Side-chain changes in a minibinder against a bacterial cytidine deaminase

The binder covers a patch of bacterial cytidine deaminase formed by a loop near the N-terminus, the helix that follows it, and a second loop near the C-terminus. The surface mixes hydrophobic side chains, acidic side chains and exposed backbone. A 70-residue minibinder meets it mainly with its first two helices.

Target sequence: MGFEINRESLIFDEEHMELLAEAWRVREMAHIIGPTKVGCAVLTLNKRIFSGCNVEHRYRSHDVHAEVNAITNMVSAGERSIEVIAIAAERERFTPCGACMDWIMQFGTEGCKVLVQSRQGESGSMYTANELMPYYPK

Starting binder sequence: SAEEFARLLRRAFAEFGPKKDPEFRRGYRAAHRFLKRYLEALEAGDDGGLTEEDLDRAMRAFLRTLRRLQ

Modelled complex:
């Protein structure tokens, strides 16, 4: 018997809803070859928001994930610390892949939250980054 | 119901949130705080503080906010 992490949230506070809305907005800019557009937005410790979508390459090993795109935009603007990261994709029950979690753990604050939403305007899930990748050496 | 109210809040935020209207944000914040408190009370076995009538009243207050913004 396996237990999945399920942190369904019926309602998010204003700040998290704003972040999710930006993730959904930027998702529409995705350049895809496969079937899935993904949007991501990060909220920094300084309350700035940076976002990015996935950009898929003809050579698929060169794809840029939405999470990496958003984080690199944050870093390019001089910000280094993620308080909350939101991911939007029309996909049933998902969390960031292991590579993206590695990026999130590197730049995430101790209490960094990960929000995921599968349909805009519906319930979503909230995790801490630590519970998604326990024992990460920080 | 609480689920209906939550759905209303999420959909309203999708429509009005990006405009950053202070009246919308104030209304959303109040409604979210009430709904969160209501759900927490239900989970804790509610000691008589909040009723479904209170929930309906809070939802109507938020709907009035939305009407003003149209």
């Amino acid at each position: 018997m396996g237990f999945e992490i399920n942190r369904e949230s019926l309602i998010f506070d204003e700040e998290h809803m704003e972040l999710l809305a930006e993730a959904w907005r930027v998702r529409e800019m995705a350049h895809i070859i496969g079937p899935t557009k993904v949007g991501c937005a990060v909220l920094t410790l300084n309350k700035r928001i940076f976002s990015g979508c996935n950009v898929e390459h003809r050579y698929r090993s060169h794809d840029v994930h939405a999470e990496v795109n958003a984080i690199t935009n944050m870093v390019s603007a001089g910000e280094r610390s993620i308080e909350v990261i939101a991911i939007a994709a029309e996909r049933e029950r998902f969390t960031p892949c292991g590579a993206c979690m590695d990026w999130i753990m590197q730049f995430g604050t101790e209490g960094c939250k990960v929000l995921v939403q599968s349909r805009q305007g519906e319930s979503g899930s909230m995790y801490t980054a630590n519970e998604l990748m326990p024992y990460y050496p920080k | 119901s609480a689920e209906e109210f939550a759905r209303l809040l999420r959909r309203a935020f999708a429509e009005f949130g990006p405009k950053k209207d202070p009246e919308f944000r104030r209304g959303y914040r109040a409604a979210h705080r009430f709904l969160k408190r209501y759900l927490e009370a239900l989970e804790a076995g509610d000691d008589g503080g909040l009723t479904e009538e209170d929930l309906d009243r809070a939802m109507r207050a938020f709907l009035r906010t939305l009407r003003r913004l149209q």

All structures, and all gains, losses or ties in binding, are computed rather than measured. Each variant is built from and compared with the template, meaning the best design up to that point. Changes always refer to the binder.

(1) The first variant combines R10S and K20W. Arg10, in the binder's first helix, hydrogen-bonds to the backbone of target Leu10, Gly121 and Glu122 and also lies against Met17 and Ser123. Binder Lys20, in a loop, forms a salt bridge with target Glu18. Predicted affinity after these changes stands far below that of the template. The variant cannot be placed reliably on the target. Serine may be too short to span the two target loops, and tryptophan cannot form a salt bridge, but the two effects cannot be separated.

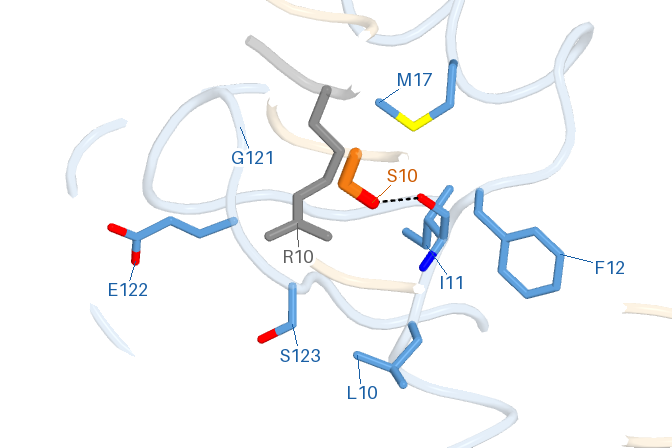
R10S near target Leu10, Met17, Gly121 and Glu122, with the old side chain in gray, the new one in orange and the target's residues in blue. Here and below, any dashes link polar atoms that lie close in one sampled model; the text goes by what most predictions agree on, which may be fewer bonds.

(2) R11Q alters a first-helix arginine that only grazes target Gly121 and Glu122. Here the change is predicted to keep binding steady, and the template is retained. Gln11 stays in faint contact with target Gly121. The positive charge apparently contributes little at this edge of the starting interface.

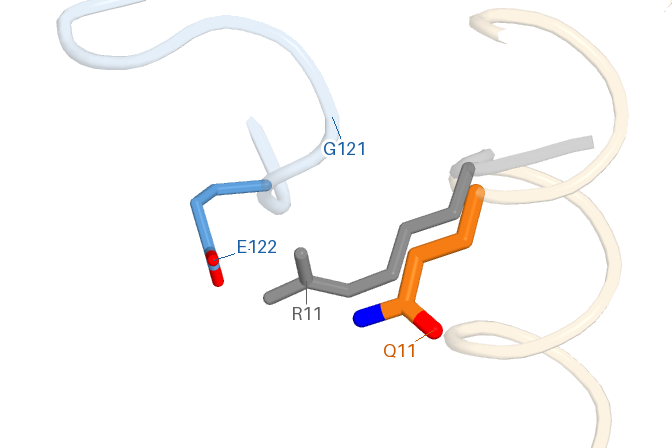
R11Q beside target Gly121 and Glu122.

(3) R11E is paired with F13S. Binder Arg11 brushes target Gly121 and Glu122, while Phe13, also in the first helix, rests against Glu14, Met17 and Glu18 of the target helix. Computationally, the binder carrying both changes binds very unfavorably compared with the template. No dependable binding mode emerges. Serine gives up the ring's broad nonpolar surface, and glutamate brings a negative charge near target Glu122, so either could be responsible.

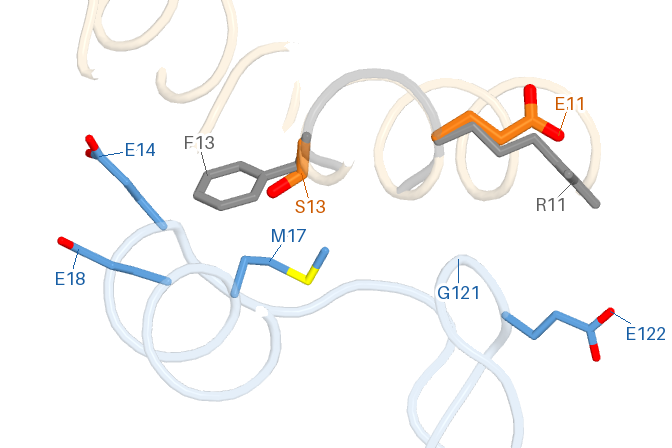
F13S and R11E, laid onto the earlier design's pose, with target Glu14, Met17, Glu18, Gly121 and Glu122.

(4) R10N replaces the binder arginine that reaches the backbone of target Leu10, Gly121 and Glu122 and the side of Met17. After R10N, the modelled binder holds on to the target more tightly than the template does, and this variant becomes the template. Asn10 keeps the backbone hydrogen bonds to target Leu10 and Glu122 and sits against Gly121. Binder Arg11, Ala14 and Leu39 now meet target Gly121, Gln120 and Ile11, respectively. Binder Tyr28 loses contact with target Met17, and binder His32 loses its bond to the backbone of target Asp13. A compact amide may satisfy the exposed backbone while letting neighboring side chains settle closer.

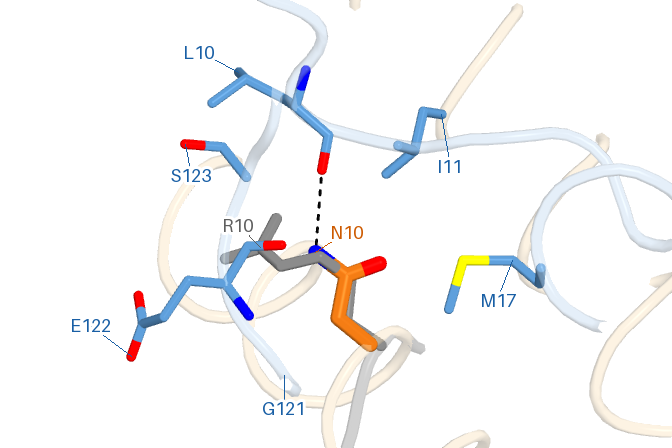
R10N among target Leu10, Met17, Gly121 and Glu122.

(5) R29N and L39I both fall in the binder's second helix. Arg29 forms a salt bridge with target Glu14, and Leu39 lies against target Leu10 and Ile11. The predicted grip of this variant on the target loosens sharply. Asn29 offers target Glu14 only a neutral hydrogen bond, and Ile39 scarcely reaches the hydrophobic pair. Binder Tyr28 also leaves target Glu14, although binder His32 regains its bond to the Asp13 backbone. The lost charge pair and the poorer fit of isoleucine, which branches closer to the backbone, are both plausible causes.

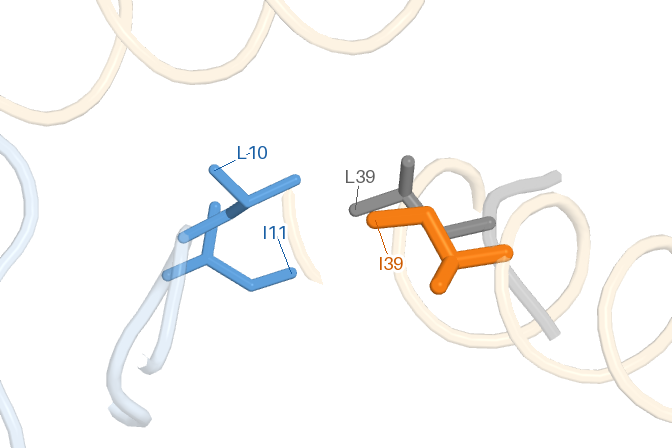
L39I facing target Leu10 and Ile11.

(6) F13D replaces the binder ring that covers target Glu14, Met17 and Glu18. Affinity after F13D is computed to stand far below that of the template. The position of the bound variant is uncertain. Aspartate probably suits this site poorly because it offers the methionine little nonpolar surface and places a negative charge between the glutamates.

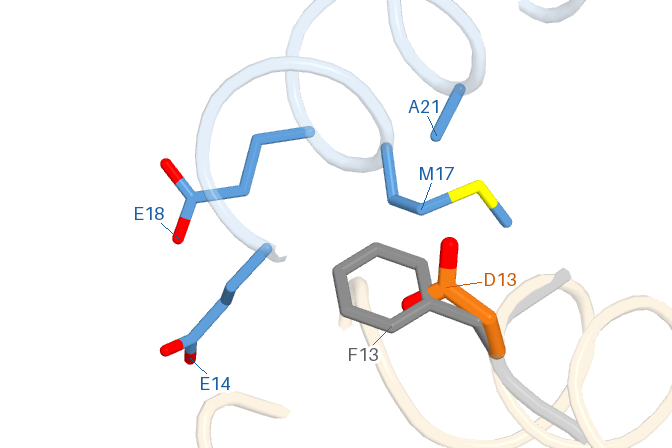
F13D, laid onto the earlier design's pose, near target Glu14, Met17 and Glu18.

(7) R25D reverses the charge of a second-helix arginine that forms salt bridges with target Glu14 and Glu18. Here the change greatly lowers predicted binding. Asp25 has no lasting contact with the target. Binder Lys20 and Lys36 pair with target Glu18 and Asp13, respectively, but binder Phe13 loses contact with target Glu14, and binder Tyr28 and His32 lose contacts with target Phe12. Repulsion from the acidic target helix is a likely contributor, although this variant alone cannot distinguish it from the loss of the arginine.

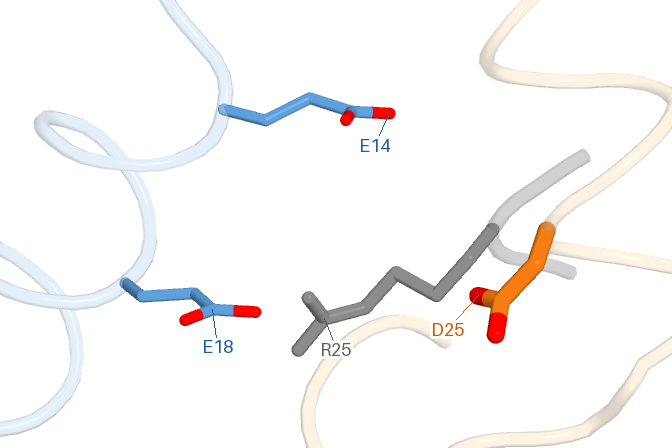
R25D opposite target Glu14 and Glu18.

(8) N10T is combined with R29K. Binder Asn10 hydrogen-bonds to the backbone of target Leu10 and Glu122, and binder Arg29 pairs with target Glu14. Computationally, the binder carrying these changes binds much less favorably than the template. It finds no well-defined place on the target. Threonine may lack the reach of the asparagine amide, and lysine keeps the charge but not the hydrogen-bonding geometry of arginine. Neither explanation is tested separately.

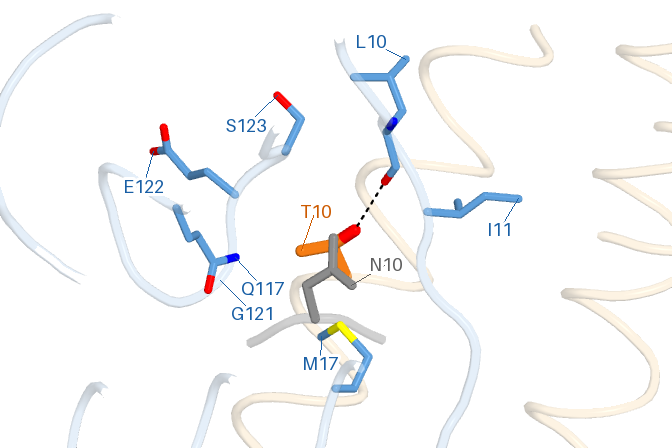
N10T with target Leu10, Met17, Gly121 and Glu122.

(9) R7M and L35T change one residue in each interface helix. Binder Arg7 lightly contacts target Gly121 and Glu122, and binder Leu35 lies against target Ile11. After these changes, the binder is expected to hold on more loosely than the template does. Met7 rests against target Glu122, but Thr35 hardly reaches Ile11. Binder Ala6 and Leu39 also lose contact with target Leu10 and Ile11, respectively. Thinner hydrophobic cover over this loop could explain the decline, though removing a positive charge near target Glu122 may contribute.

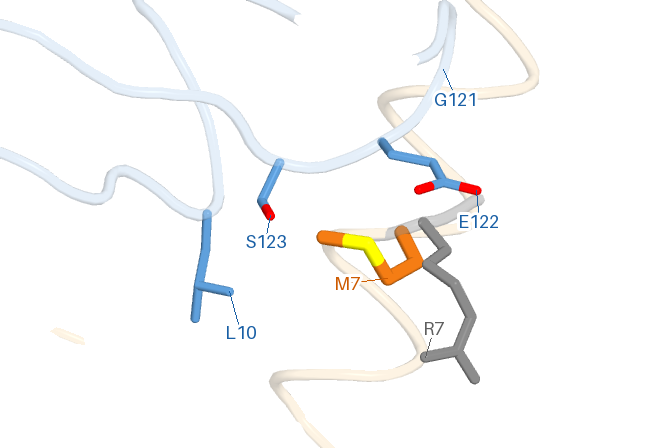
R7M near target Leu10, Gly121, Glu122 and Ser123.

(10) R11M replaces binder Arg11, which in the current template contacts target Gly121 and forms a salt bridge with Glu122. The modelled grip of the R11M variant neither tightens nor loosens, so the template stays. Met11 keeps the contact with target Gly121 and gives up the salt bridge. As in variant 2, the charge appears dispensable, perhaps because an ion pair at the rim of an interface competes with water.

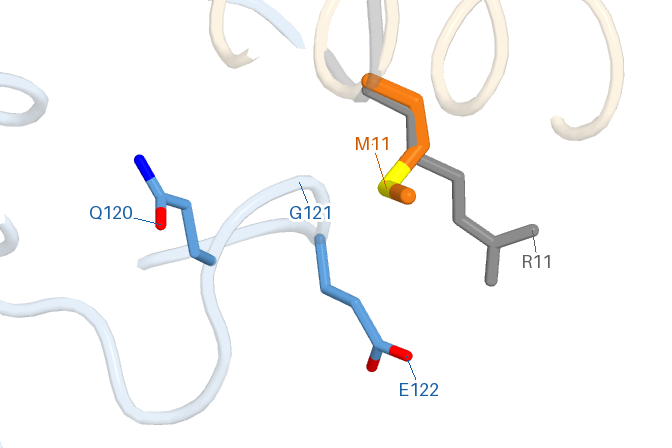
R11M alongside target Gln120, Gly121 and Glu122.

(11) R25Q puts a neutral amide in place of the binder arginine that bridges target Glu14 and Glu18. Predicted affinity after R25Q stands level with that of the template, and the change is not carried forward. Gln25 makes no persistent target contact. Binder Lys20 and Lys36 again pair with target Glu18 and Asp13, while binder Tyr28 and His32 lose contacts along the target's N-terminal loop. Since glutamine and aspartate both forfeit the arginine's salt bridges, the drop in variant 7 more likely reflects the added negative charge.

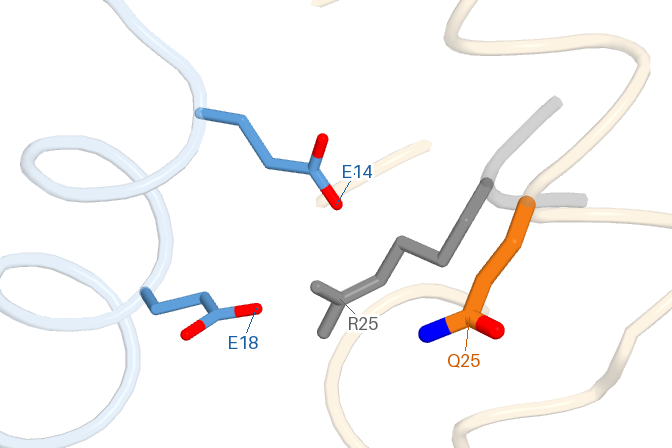
R25Q opposite target Glu14 and Glu18.

(12) F13E exchanges the binder phenylalanine lying across target Glu14, Met17 and Glu18 for glutamate. Here the change lowers computed binding by a wide margin. No trustworthy arrangement of the complex results. The extra length of glutamate over aspartate makes no evident difference, consistent with a site that needs nonpolar bulk, disfavors negative charge, or both.

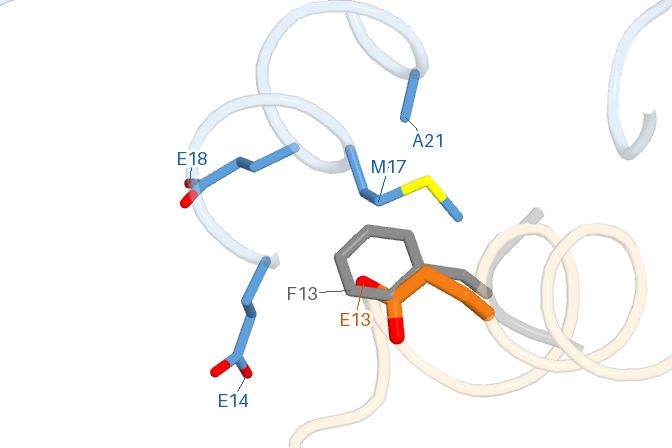
F13E near target Glu14, Met17 and Glu18.

(13) F13Y is paired with R29N. Binder Phe13 covers target Glu14, Met17 and Glu18, and binder Arg29 forms a salt bridge with the same Glu14. Computationally, this variant binds very unfavorably compared with the template. Its placement on the target is unresolved. Tyrosine keeps the ring but adds a hydroxyl that may be hard to accommodate. R29N also appears in variant 5, however, and could account for both declines, so tyrosine itself is not ruled out.

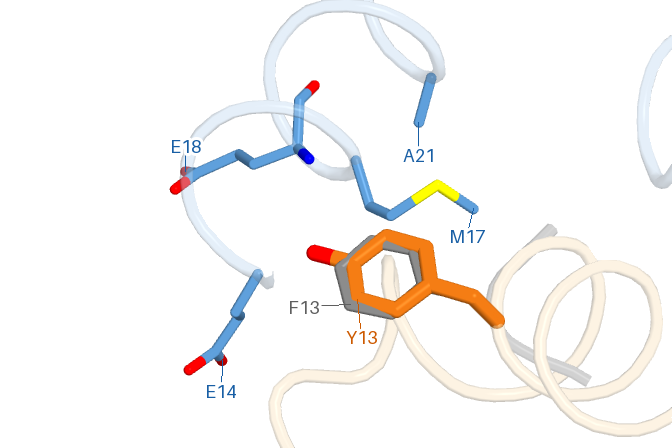
F13Y near target Glu14, Met17 and Glu18.

(14) L9K replaces a first-helix leucine that makes only glancing contact with target Ile11. After L9K, the binder is predicted to hold on more loosely than the template does. Lys9 skims target Ile11 and Phe12. Binder Tyr28 regains contact with target Met17, while binder Leu39 loses target Leu10. These small shifts do not clearly explain the result. A charge may be unwelcome beside the hydrophobic loop residues, or the leucine may support the binder's own fold.

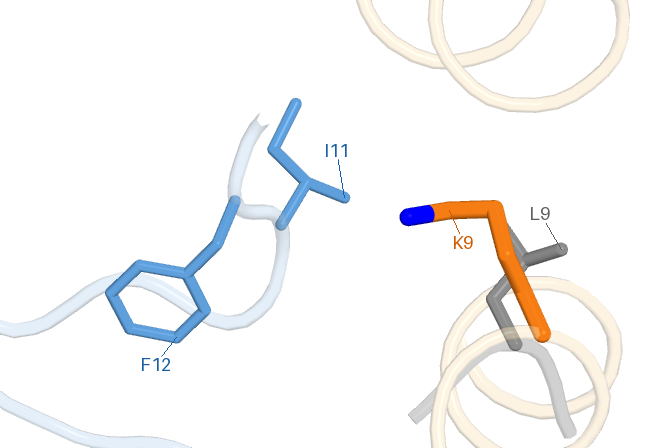
L9K next to target Ile11 and Phe12.

(15) A14V enlarges a first-helix alanine that touches target Gln120. The computed grip of the A14V variant tightens, and it becomes the template. Val14 meets the same glutamine, and binder Lys36 gains a salt bridge with target Asp13. Binder Asn10 and Tyr28 lose their backbone hydrogen bonds to target Glu122 and Phe12, and binder Arg25 no longer lies against target Glu14. Valine may fill the space beside target Gln120 more completely, but the mixed contact changes leave the reason open.

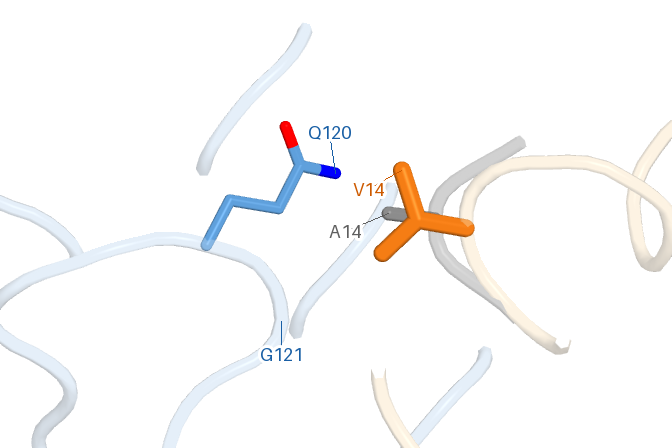
A14V beside target Gln120 and Gly121.

(16) E3R and R11Q both lie in the first helix. Binder Glu3 touches target Leu10, and binder Arg11 contacts target Gly121 and pairs with Glu122. Predicted affinity after these changes stands above that of the template, and both are carried forward. Arg3 keeps the contact with target Leu10 and adds a salt bridge to Glu8. Gln11 stays against target Gly121 and hydrogen-bonds to Glu122, while binder Arg29 loses some contact with target Glu14. Turning a like charge near target Glu8 into an opposite one is an attractive explanation. R11Q is neutral in variant 2, but on a different template, so the gain belongs to the pair.

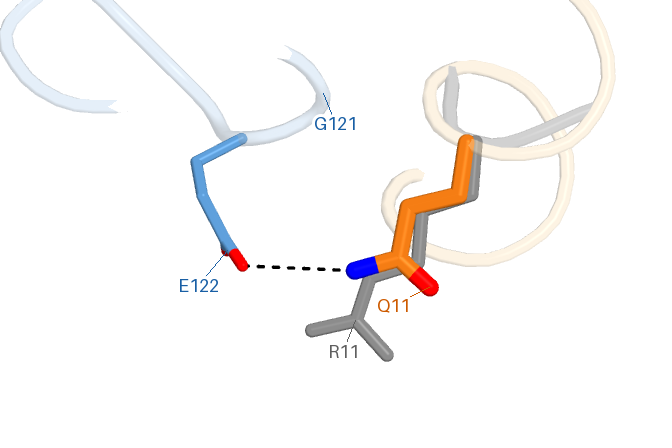
R11Q with target Gly121 and Glu122.

(17) R3L replaces the binder arginine that pairs with target Glu8 and lies against Leu10. Here the change markedly lowers predicted binding, and the template is retained. Leu3 makes only slight contact with target Leu10, and the salt bridge is gone. Binder Arg7 also loses contact with target Glu122. Binder Arg25 and His32 gain contacts with target Glu14 and Phe12, but these do not compensate. Position 3 appears to benefit from a long, positive side chain that serves both target Glu8 and Leu10.

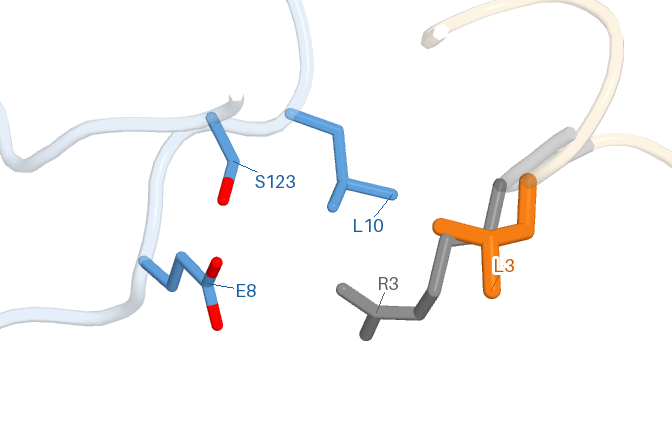
R3L near target Glu8, Leu10 and Ser123.

The best design overall is variant 16, which carries E3R, R10N, R11Q and A14V. It is predicted to bind far better than the starting design, and its interface is modelled with confidence.

Final binder sequence: SAREFARLLNQAFVEFGPKKDPEFRRGYRAAHRFLKRYLEALEAGDDGGLTEEDLDRAMRAFLRTLRRLQ

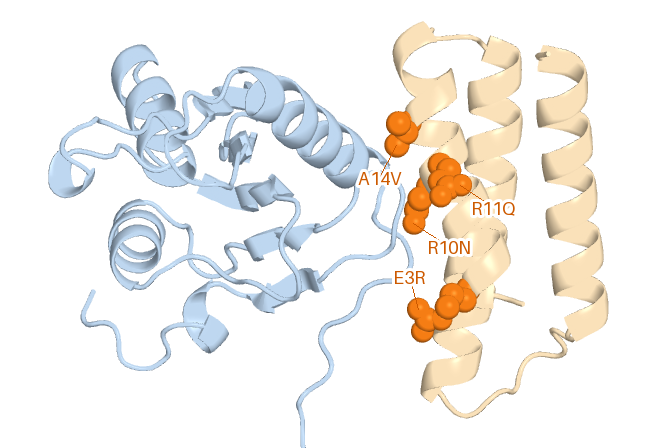
The whole final complex, with the target in pale blue, the binder in pale orange and the side chains that differ from the start as orange spheres.

For this target, the predictions favor nonpolar contacts surrounded by positive or neutral polar side chains. Binder Phe13 covers target Met17 and the flanking glutamates, and binder Ala6, Leu35 and Leu39 cover target Leu10 and Ile11, with His32 alongside. Arginine is favored at binder position 3, facing target Glu8. Binder Arg7, Arg29 and Lys36 pair with target Glu122, Glu14 and Asp13, although none is tested alone. Asparagine at binder position 10 suits the exposed backbone of target Leu10, and valine at position 14 suits the space beside target Gln120. Binder position 11 accepts arginine, glutamine or methionine, and position 25 accepts arginine or glutamine.

The predictions disfavor acidic residues at binder positions 13 and 25, lysine at 9 and leucine at 3. Serine or threonine at 10, asparagine or lysine at 29, threonine at 35 and isoleucine at 39 also warrant caution, though each appears only alongside a second change.